Designing a minibinder against an AA1-like domain protein

Our starting design was a 92-residue minibinder that sat with its strands and loops against the strands and loops of its target, an AA1-like domain-containing protein from Aplosporella prunicola CBS 121167. Every structure and binding outcome here was predicted by computer rather than measured.

Target sequence: MFLTTILSTLALLPGSVLSAEFNFTDVYYWRRQNINNQEFQVWENNNPLSNETGAWCHVSFSDTLLNWPTDYIPCADSTSWDWYVVNWTHENFTFEIRHNFTDSSTQTFHQRFARFVETNYTECQTDLRGTTSCTFPSGVAEVYDEKITPLP

Starting design: MEGMTPREVMNEFIDWMEENPPPDVDADEDELLSLPGGFHAALMRLDDDDDDNPYMVILMDDDGNSEQEDLTRDQAEKLLPLLRELNAEAQQ

Folding the sequences together gives this model.
């Protein structure tokens, strides 16, 4: 009577089922007066479905104009990577990254989502013209969601 | 400039800088100028006196797209009066 099948539901969690993650390298920030520049390389190394393993993503914006991207913009020369700024301060930077790709075997379009948080930049230095440049250590962000839709 | 991307506008600036003689203008002060069509340009001198391109122009729109180019002194001096003229146009 007491045959108990323990079905683990952890294998069904979003993100953990996929075990997908994005790697961030060359995370670099500079500012001069009211101009800010943020850039990074993003990678998904274990995705055989995409032709773009990674991309370089960048923006310059003004903290008097507040013109950072608030909706997805493409990474440089990329058709499959886009991103936007969730929140920005001089000390903290949060952005959303999306990797878009097709699966030809299932005729589906995939969108994988990750969020990267940078806190308290290190290794900052200021040059003679007043430009402050900072690097952030390489990081990893787990894919927290994936949307799959049929191709048209 | 309406309906253009920042890259398209930047390419127009590059073409303009190649076609025009430099005026007698100093480009060493940082500038942030509003332009027509919802663009903004920043022009600044970098801290690299040994570089052949010691100036930078950054062109931004209101949607978070941006482009940048490193410039020679001659290019920066040519570009600044154009940016100021466009800025004056945007103020009207």
């Amino acid at each position: 009577m007491f045959l108990t099948t323990i079905l683990s539901t952890l294998a069904l969690l979003p993100g953990s089922v996929l075990s997908a993650e994005f790697n961030f390298t060359d995370v670099y920030y500079w500012r001069r007066q009211n101009i800010n520049n943020q850039e990074f390389q993003v990678w998904e190394n274990n995705n055989p479905l995409s032709n773009e393993t990674g991309a370089w993503c960048h923006v310059s914006f003004s903290d008097t104009l507040l013109n950072w991207p608030t909706d997805y913009i493409p990474c440089a020369d990329s058709t499959s990577w886009d991103w936007y700024v969730v929140n920005w301060t001089h000390e903290n930077f949060t952005f959303e990254i999306r990797h878009n790709f097709t699966d030809s075997s299932t005729q589906t379009f995939h969108q994988r989502f990750a969020r990267f948080v940078e806190t308290n930049y290190t290794e900052c230095q200021t040059d003679l013209r007043g430009t402050t440049s900072c690097t952030f250590p390489s990081g990893v962000a787990e894919v927290y969601d994936e949307k799959i839709t049929p191709l048209p | 400039m309406e309906g253009m991307t920042p890259r398209e506008v930047m390419n127009e600036f590059i073409d303009w800088m190649e076609e025009n003689p430099p005026p007698d203008v100093d480009a060493d002060e940082d500038e942030l100028l509003s332009l027509p069509g919802g663009f903004h340009a920043a022009l600044m001198r970098l801290d690299d006196d040994d570089d052949d391109n010691p100036y930078m122009v950054i062109l931004m729109d209101d949607d978070g797209n941006s482009e940048q180019e490193d410039l020679t002194r001659d290019q920066a001096e040519k570009l600044l009066p154009l940016l100021r003229e466009l800025n004056a146009e945007a103020q009207q």

The binder's Met44, Met56 and Ile58 gathered around target Trp30, while its Leu32 and Ala42 met target Ile35. Its polar contacts included a salt bridge from Asp30 to target Arg32 and a hydrogen bond from Ser66 to the backbone of target Ser60. Every change was made in the binder, on the running best.

Trial 1. The takeaway for Gly64Lys was that predicted binding deteriorated. The loop glycine had only grazed target Asn67, Trp68 and Pro69. Lysine pressed against all three, but the backbone of binder Asp61 lost its hydrogen bond to target Asn67. Making room for a side chain may have displaced the loop.

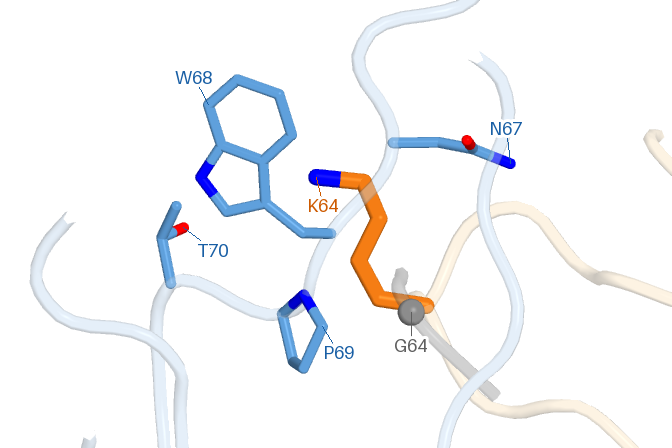
Gly64Lys is shown near target Asn67, Trp68 and Pro69, with the old residue gray, the new one orange and the target's residues blue. The close-ups each come from a single predicted structure, whose polar contacts are dashed; some don't hold up in repeat predictions, and the text doesn't count them.

Trial 2. With Asp30Trp + Leu46Trp + Ile58Trp in place, the binder was predicted to fall far short of the running best. The model could not place it reliably, leaving no new contacts to interpret. Giving up the salt bridge to target Arg32 may have hurt, as may crowding target Trp30 and Ser60, where the isoleucine had fitted.

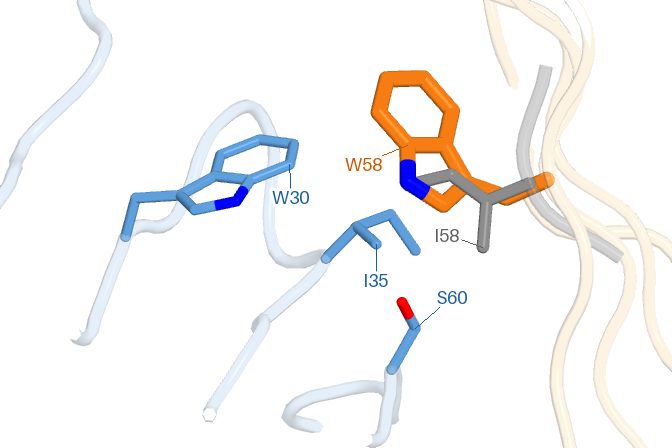
Ile58Trp is shown with target Trp30, Ile35 and Ser60.

Trial 3. What was modeled here was Arg45Tyr + Ile58Tyr + Ser66Leu, and it appeared to impair binding severely. Again, no dependable arrangement emerged. Leucine lacked the hydroxyl that had bonded to target Ser60, and the tyrosine at 58 added bulk beside that same residue. Either, or the change facing target Arg129, could have contributed.

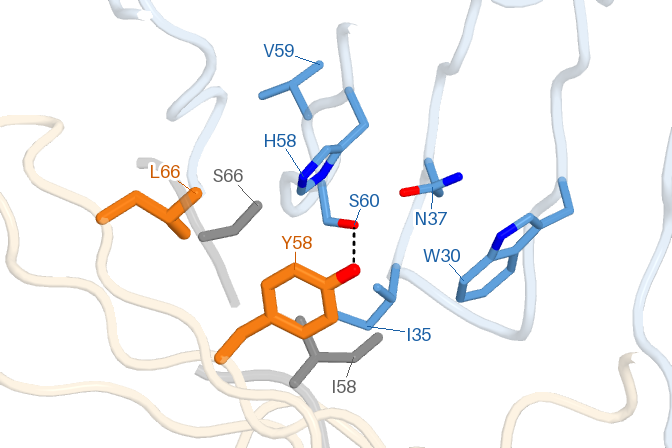
Ile58Tyr + Ser66Leu is shown with target Trp30, His58, Val59 and Ser60.

Trial 4. Arg45Ala left predicted binding on par with the running best. This strand position bonded to target Arg32 through its backbone, and alanine kept that bond. Removing the arginine ended both its packing and its like-charge encounter with target Arg129, effects that perhaps canceled. The change was not kept.

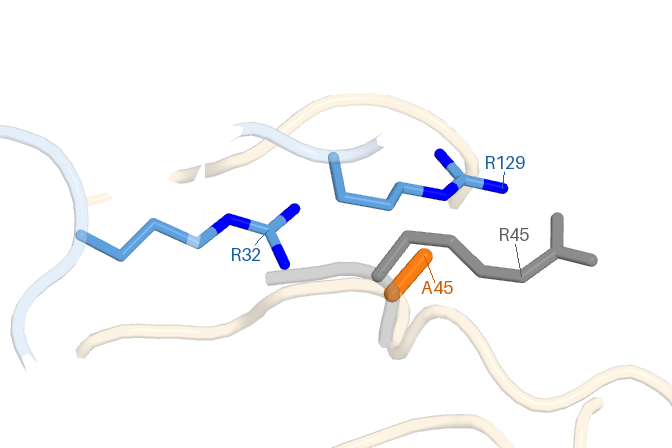
Arg45Ala is shown with target Arg32 and Arg129.

Trial 5. For Ser66Asn, the takeaway was a sharp deterioration in predicted binding. From its strand, serine had bonded to the backbone of target Ser60; asparagine instead bonded to target His58 and leaned on target Val59. Binder Met44 also lost touch with target Arg32. One hydrogen bond apparently could not replace another, suggesting that serine's short reach mattered.

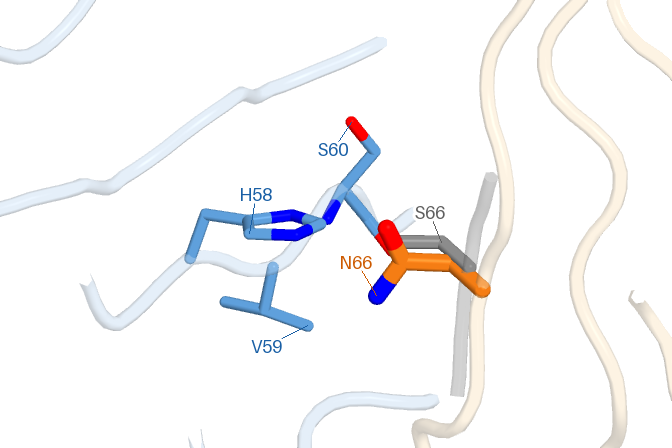
Ser66Asn is shown with target His58, Val59 and Ser60.

Trial 6. With Ala42Val + Asp61Trp + Asp63Glu in place, the modeled binder underperformed the running best. Valine still met target Ile35, and glutamate gained a hydrogen bond to target Thr70. The loop tryptophan, however, found no lasting partner, and the backbone bond to target Asn67 disappeared. That loss was a plausible cause, though no change was tested alone.

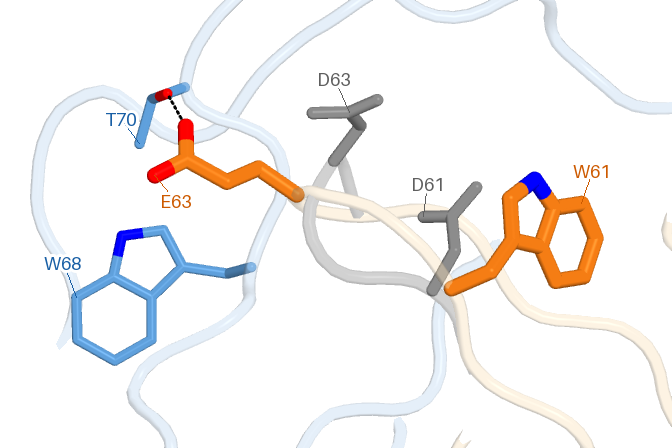
Asp61Trp + Asp63Glu is shown with target Trp68 and Thr70.

Trial 7. Next to be modeled was Asp62Asn + Asp63Ser + Gly64Glu, which appeared to weaken binding greatly. The first two new residues made no consistent contact. Glutamate lay along target Asn67 through Thr70 and hydrogen-bonded to the threonine, yet contacts with target Arg32, Gln33 and Leu128 were lost elsewhere. Filling the space beside this loop may have shifted the whole binder.

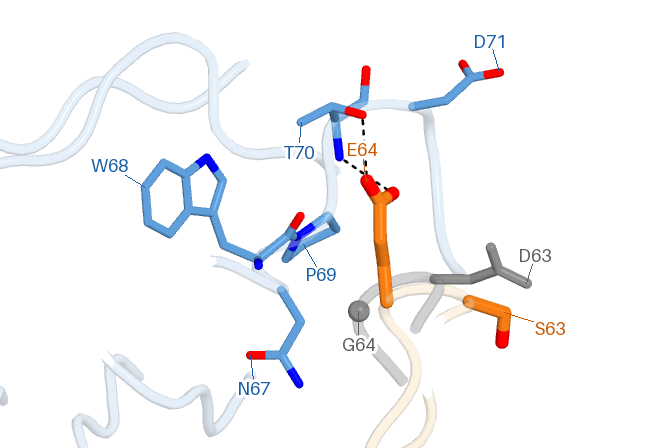
Asp63Ser + Gly64Glu is shown with target Asn67, Trp68, Pro69 and Thr70.

Trial 8. Asp47Ala + Met60Phe + Asp63Asn gave a binder expected to be looser than the running best. Phenylalanine kept methionine's contacts with target Ser60 and Phe61 and also reached target Ile35, while position 63 stayed peripheral. Hydrogen bonds to target Leu128 and Asn67 vanished, and the extra hydrophobic packing seemingly did not compensate.

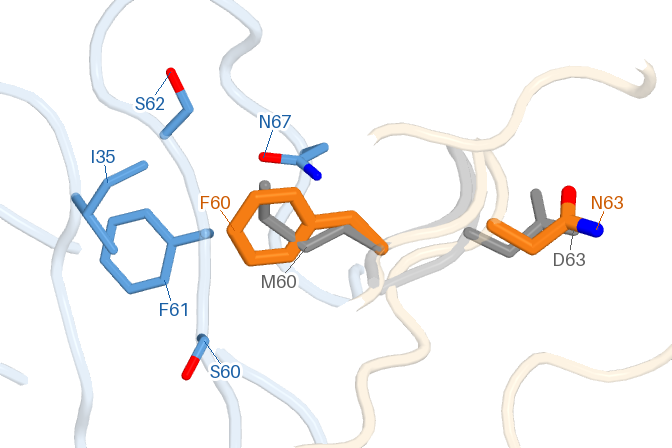
Met60Phe + Asp63Asn is shown with target Ile35, Ser60, Phe61 and Asn67.

Trial 9. The takeaway for Asp47Tyr was that computed binding held steady. The loop aspartate had bonded to the backbone of target Leu128, but sat near the like-charged target Asp127. Tyrosine merely brushed target Arg129, while binder Leu46 settled against target Trp30 and Arg32. The bond from binder Asp61 to target Asn67 also went, so its loss did not always bring a setback. The starting design stayed the running best.

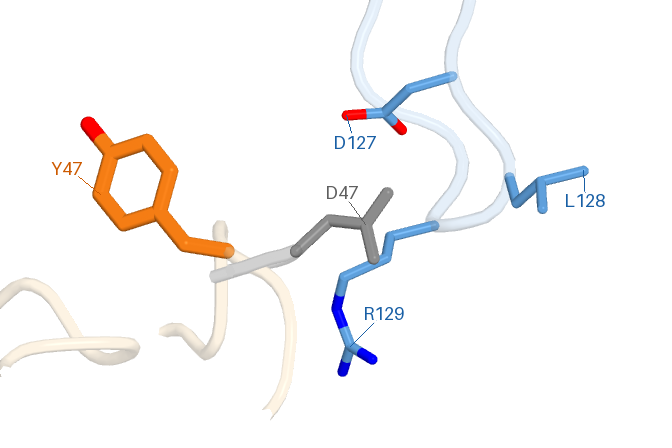
Asp47Tyr is shown with target Asp127, Leu128 and Arg129.

Trial 10. Carrying Asp28Gln + Arg45Asp + Gly64Val, the binder was predicted to underperform the running best by a wide margin. Its placement was too uncertain for contacts to explain why. An acid near target Arg129 might have looked attractive, but it came with a branched valine in place of the flexible loop glycine, and their effects could not be separated.

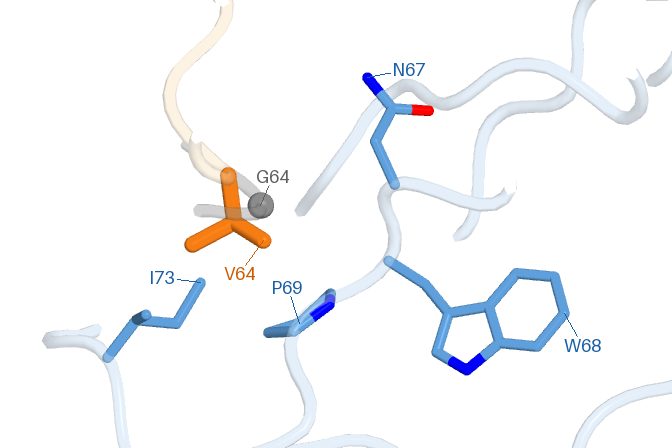
Gly64Val is shown with target Asn67, Trp68, Pro69 and Ile73.

Trial 11. What was modeled in this case was Asp30Pro + Leu32Met + Asp61Ala, and it appeared to leave binding essentially unaffected. Proline replaced the salt bridge to target Arg32 with packing, methionine still met target Ile35, and position 61 let go of target Asn67. A new salt bridge from binder Asp48 to target Arg129 may have offset the losses. These changes were not carried forward.

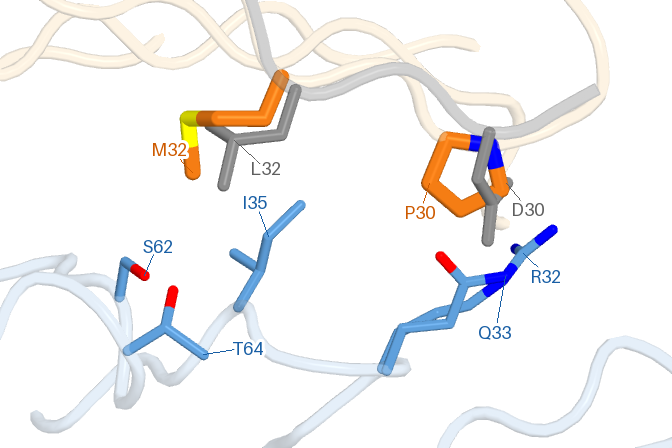
Asp30Pro + Leu32Met is shown with target Arg32, Gln33 and Ile35.

Trial 12. Ser66Leu alone gave a binder predicted to be far looser than the running best. No trustworthy complex emerged, but leucine's side chain could not have supplied serine's bond to target Ser60. Together with the asparagine result, this suggested a need for a small hydroxyl-bearing residue. This change could also have sufficed to sink trial 3.

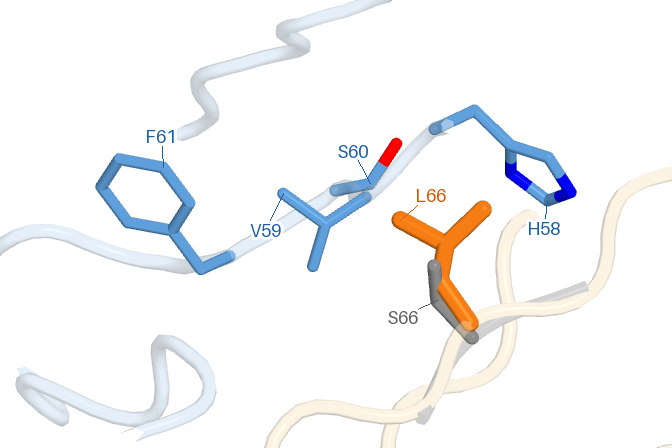
Ser66Leu is shown laid onto the earlier design's pose, with target His58, Val59, Ser60 and Phe61.

Trial 13. For Leu32Phe, the takeaway was that predicted binding improved. Leucine had rested on target Ile35 alone; from the same strand position, phenylalanine also reached target Ser62 and Leu65. Binder Asp30 gained a hydrogen bond to target Gln33 as well. The broad ring probably covered this largely hydrophobic patch more fully than leucine or methionine could. This became the running best.

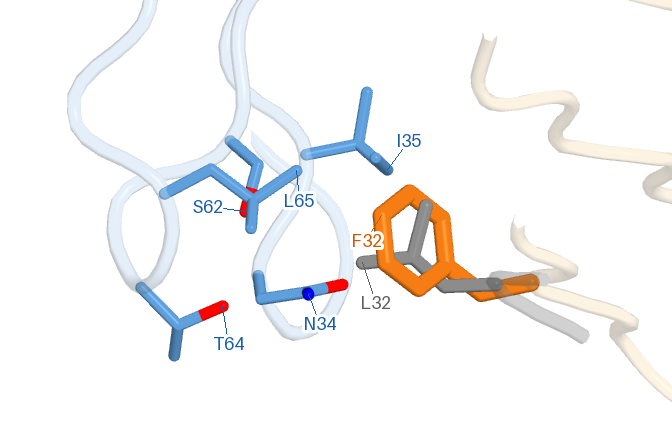
Leu32Phe is shown with target Ile35, Ser62 and Leu65.

Trial 14. With Ala42Val + Leu46Phe + Glu77Arg added, the binder was predicted to outperform the running best. The loop leucine had only skimmed target Arg32 and Arg129, whereas phenylalanine lay against target Trp30 and Thr131. Valine kept the contact with target Ile35, and helical position 77 still had no regular partner on the target. Binder Asp47 gave up contacts with target Asp127 and Leu128. Aromatic packing was a plausible source of the gain, but no change was isolated, and all three were carried forward.

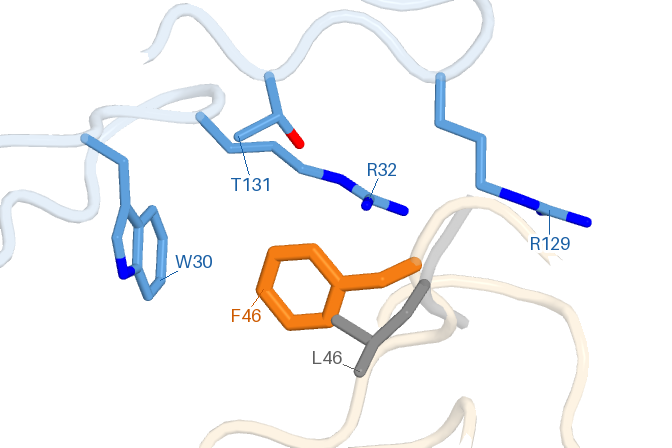
Leu46Phe is shown with target Trp30, Arg32, Arg129 and Thr131.

Trial 15. Modeled next was Phe32Leu + Arg45Met + Gly64Val, which appeared to impair binding greatly. Position 32 lost its ring, while methionine preserved the backbone bond to target Arg32. In the running best, binder Gly64 had formed a backbone-to-backbone hydrogen bond with target Asn67. Valine instead touched target Trp68 and Pro69, and neither it nor binder Asp61 bonded to that asparagine. A disturbed loop probably compounded the loss of the ring.

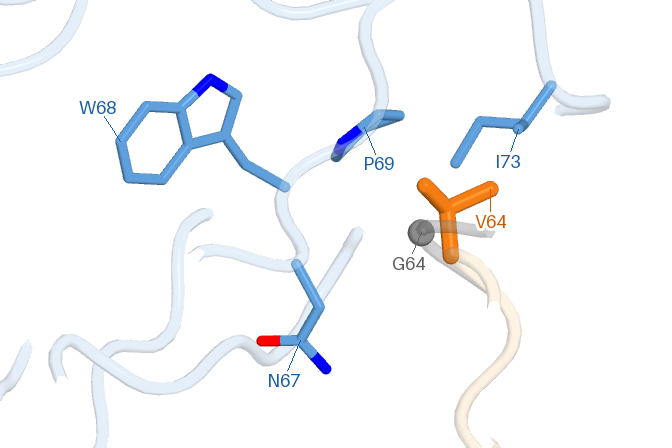
Gly64Val is shown beside target Asn67, Trp68, Pro69 and Ile73.

The overall best came from trial 14. It carried Leu32Phe + Ala42Val + Leu46Phe + Glu77Arg and was predicted to bind far better than the start, with a confidently modeled interface.

Final design: MEGMTPREVMNEFIDWMEENPPPDVDADEDEFLSLPGGFHAVLMRFDDDDDDNPYMVILMDDDGNSEQEDLTRDQARKLLPLLRELNAEAQQ

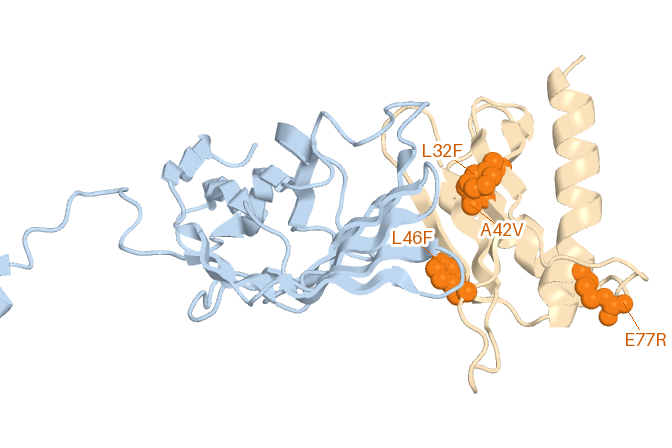
The whole final complex is shown with the target pale blue, the binder pale orange and the side chains that differ from the start as orange spheres.

So what did this target want? The predictions favored hydrophobic cover over two patches: binder Phe32 and Val42 on target Ile35, and binder Met44, Phe46 and Ile58 on target Trp30. The evidence for an aromatic ring was direct at 32, but shared with other changes at 46. They also favored two small binder residues, Ser66 for its bond to the backbone of target Ser60, and Gly64 for its close approach to target Asn67.

Binder positions 45 and 47 each tolerated a very different side chain, and the salt bridge from binder Asp30 seemed replaceable. The predictions argued against enlarging Ser66, against any of the side chains tried at 64 and, less certainly, against bulky rings at 58. Added contacts tended to pay off only when the close fit around those small residues survived.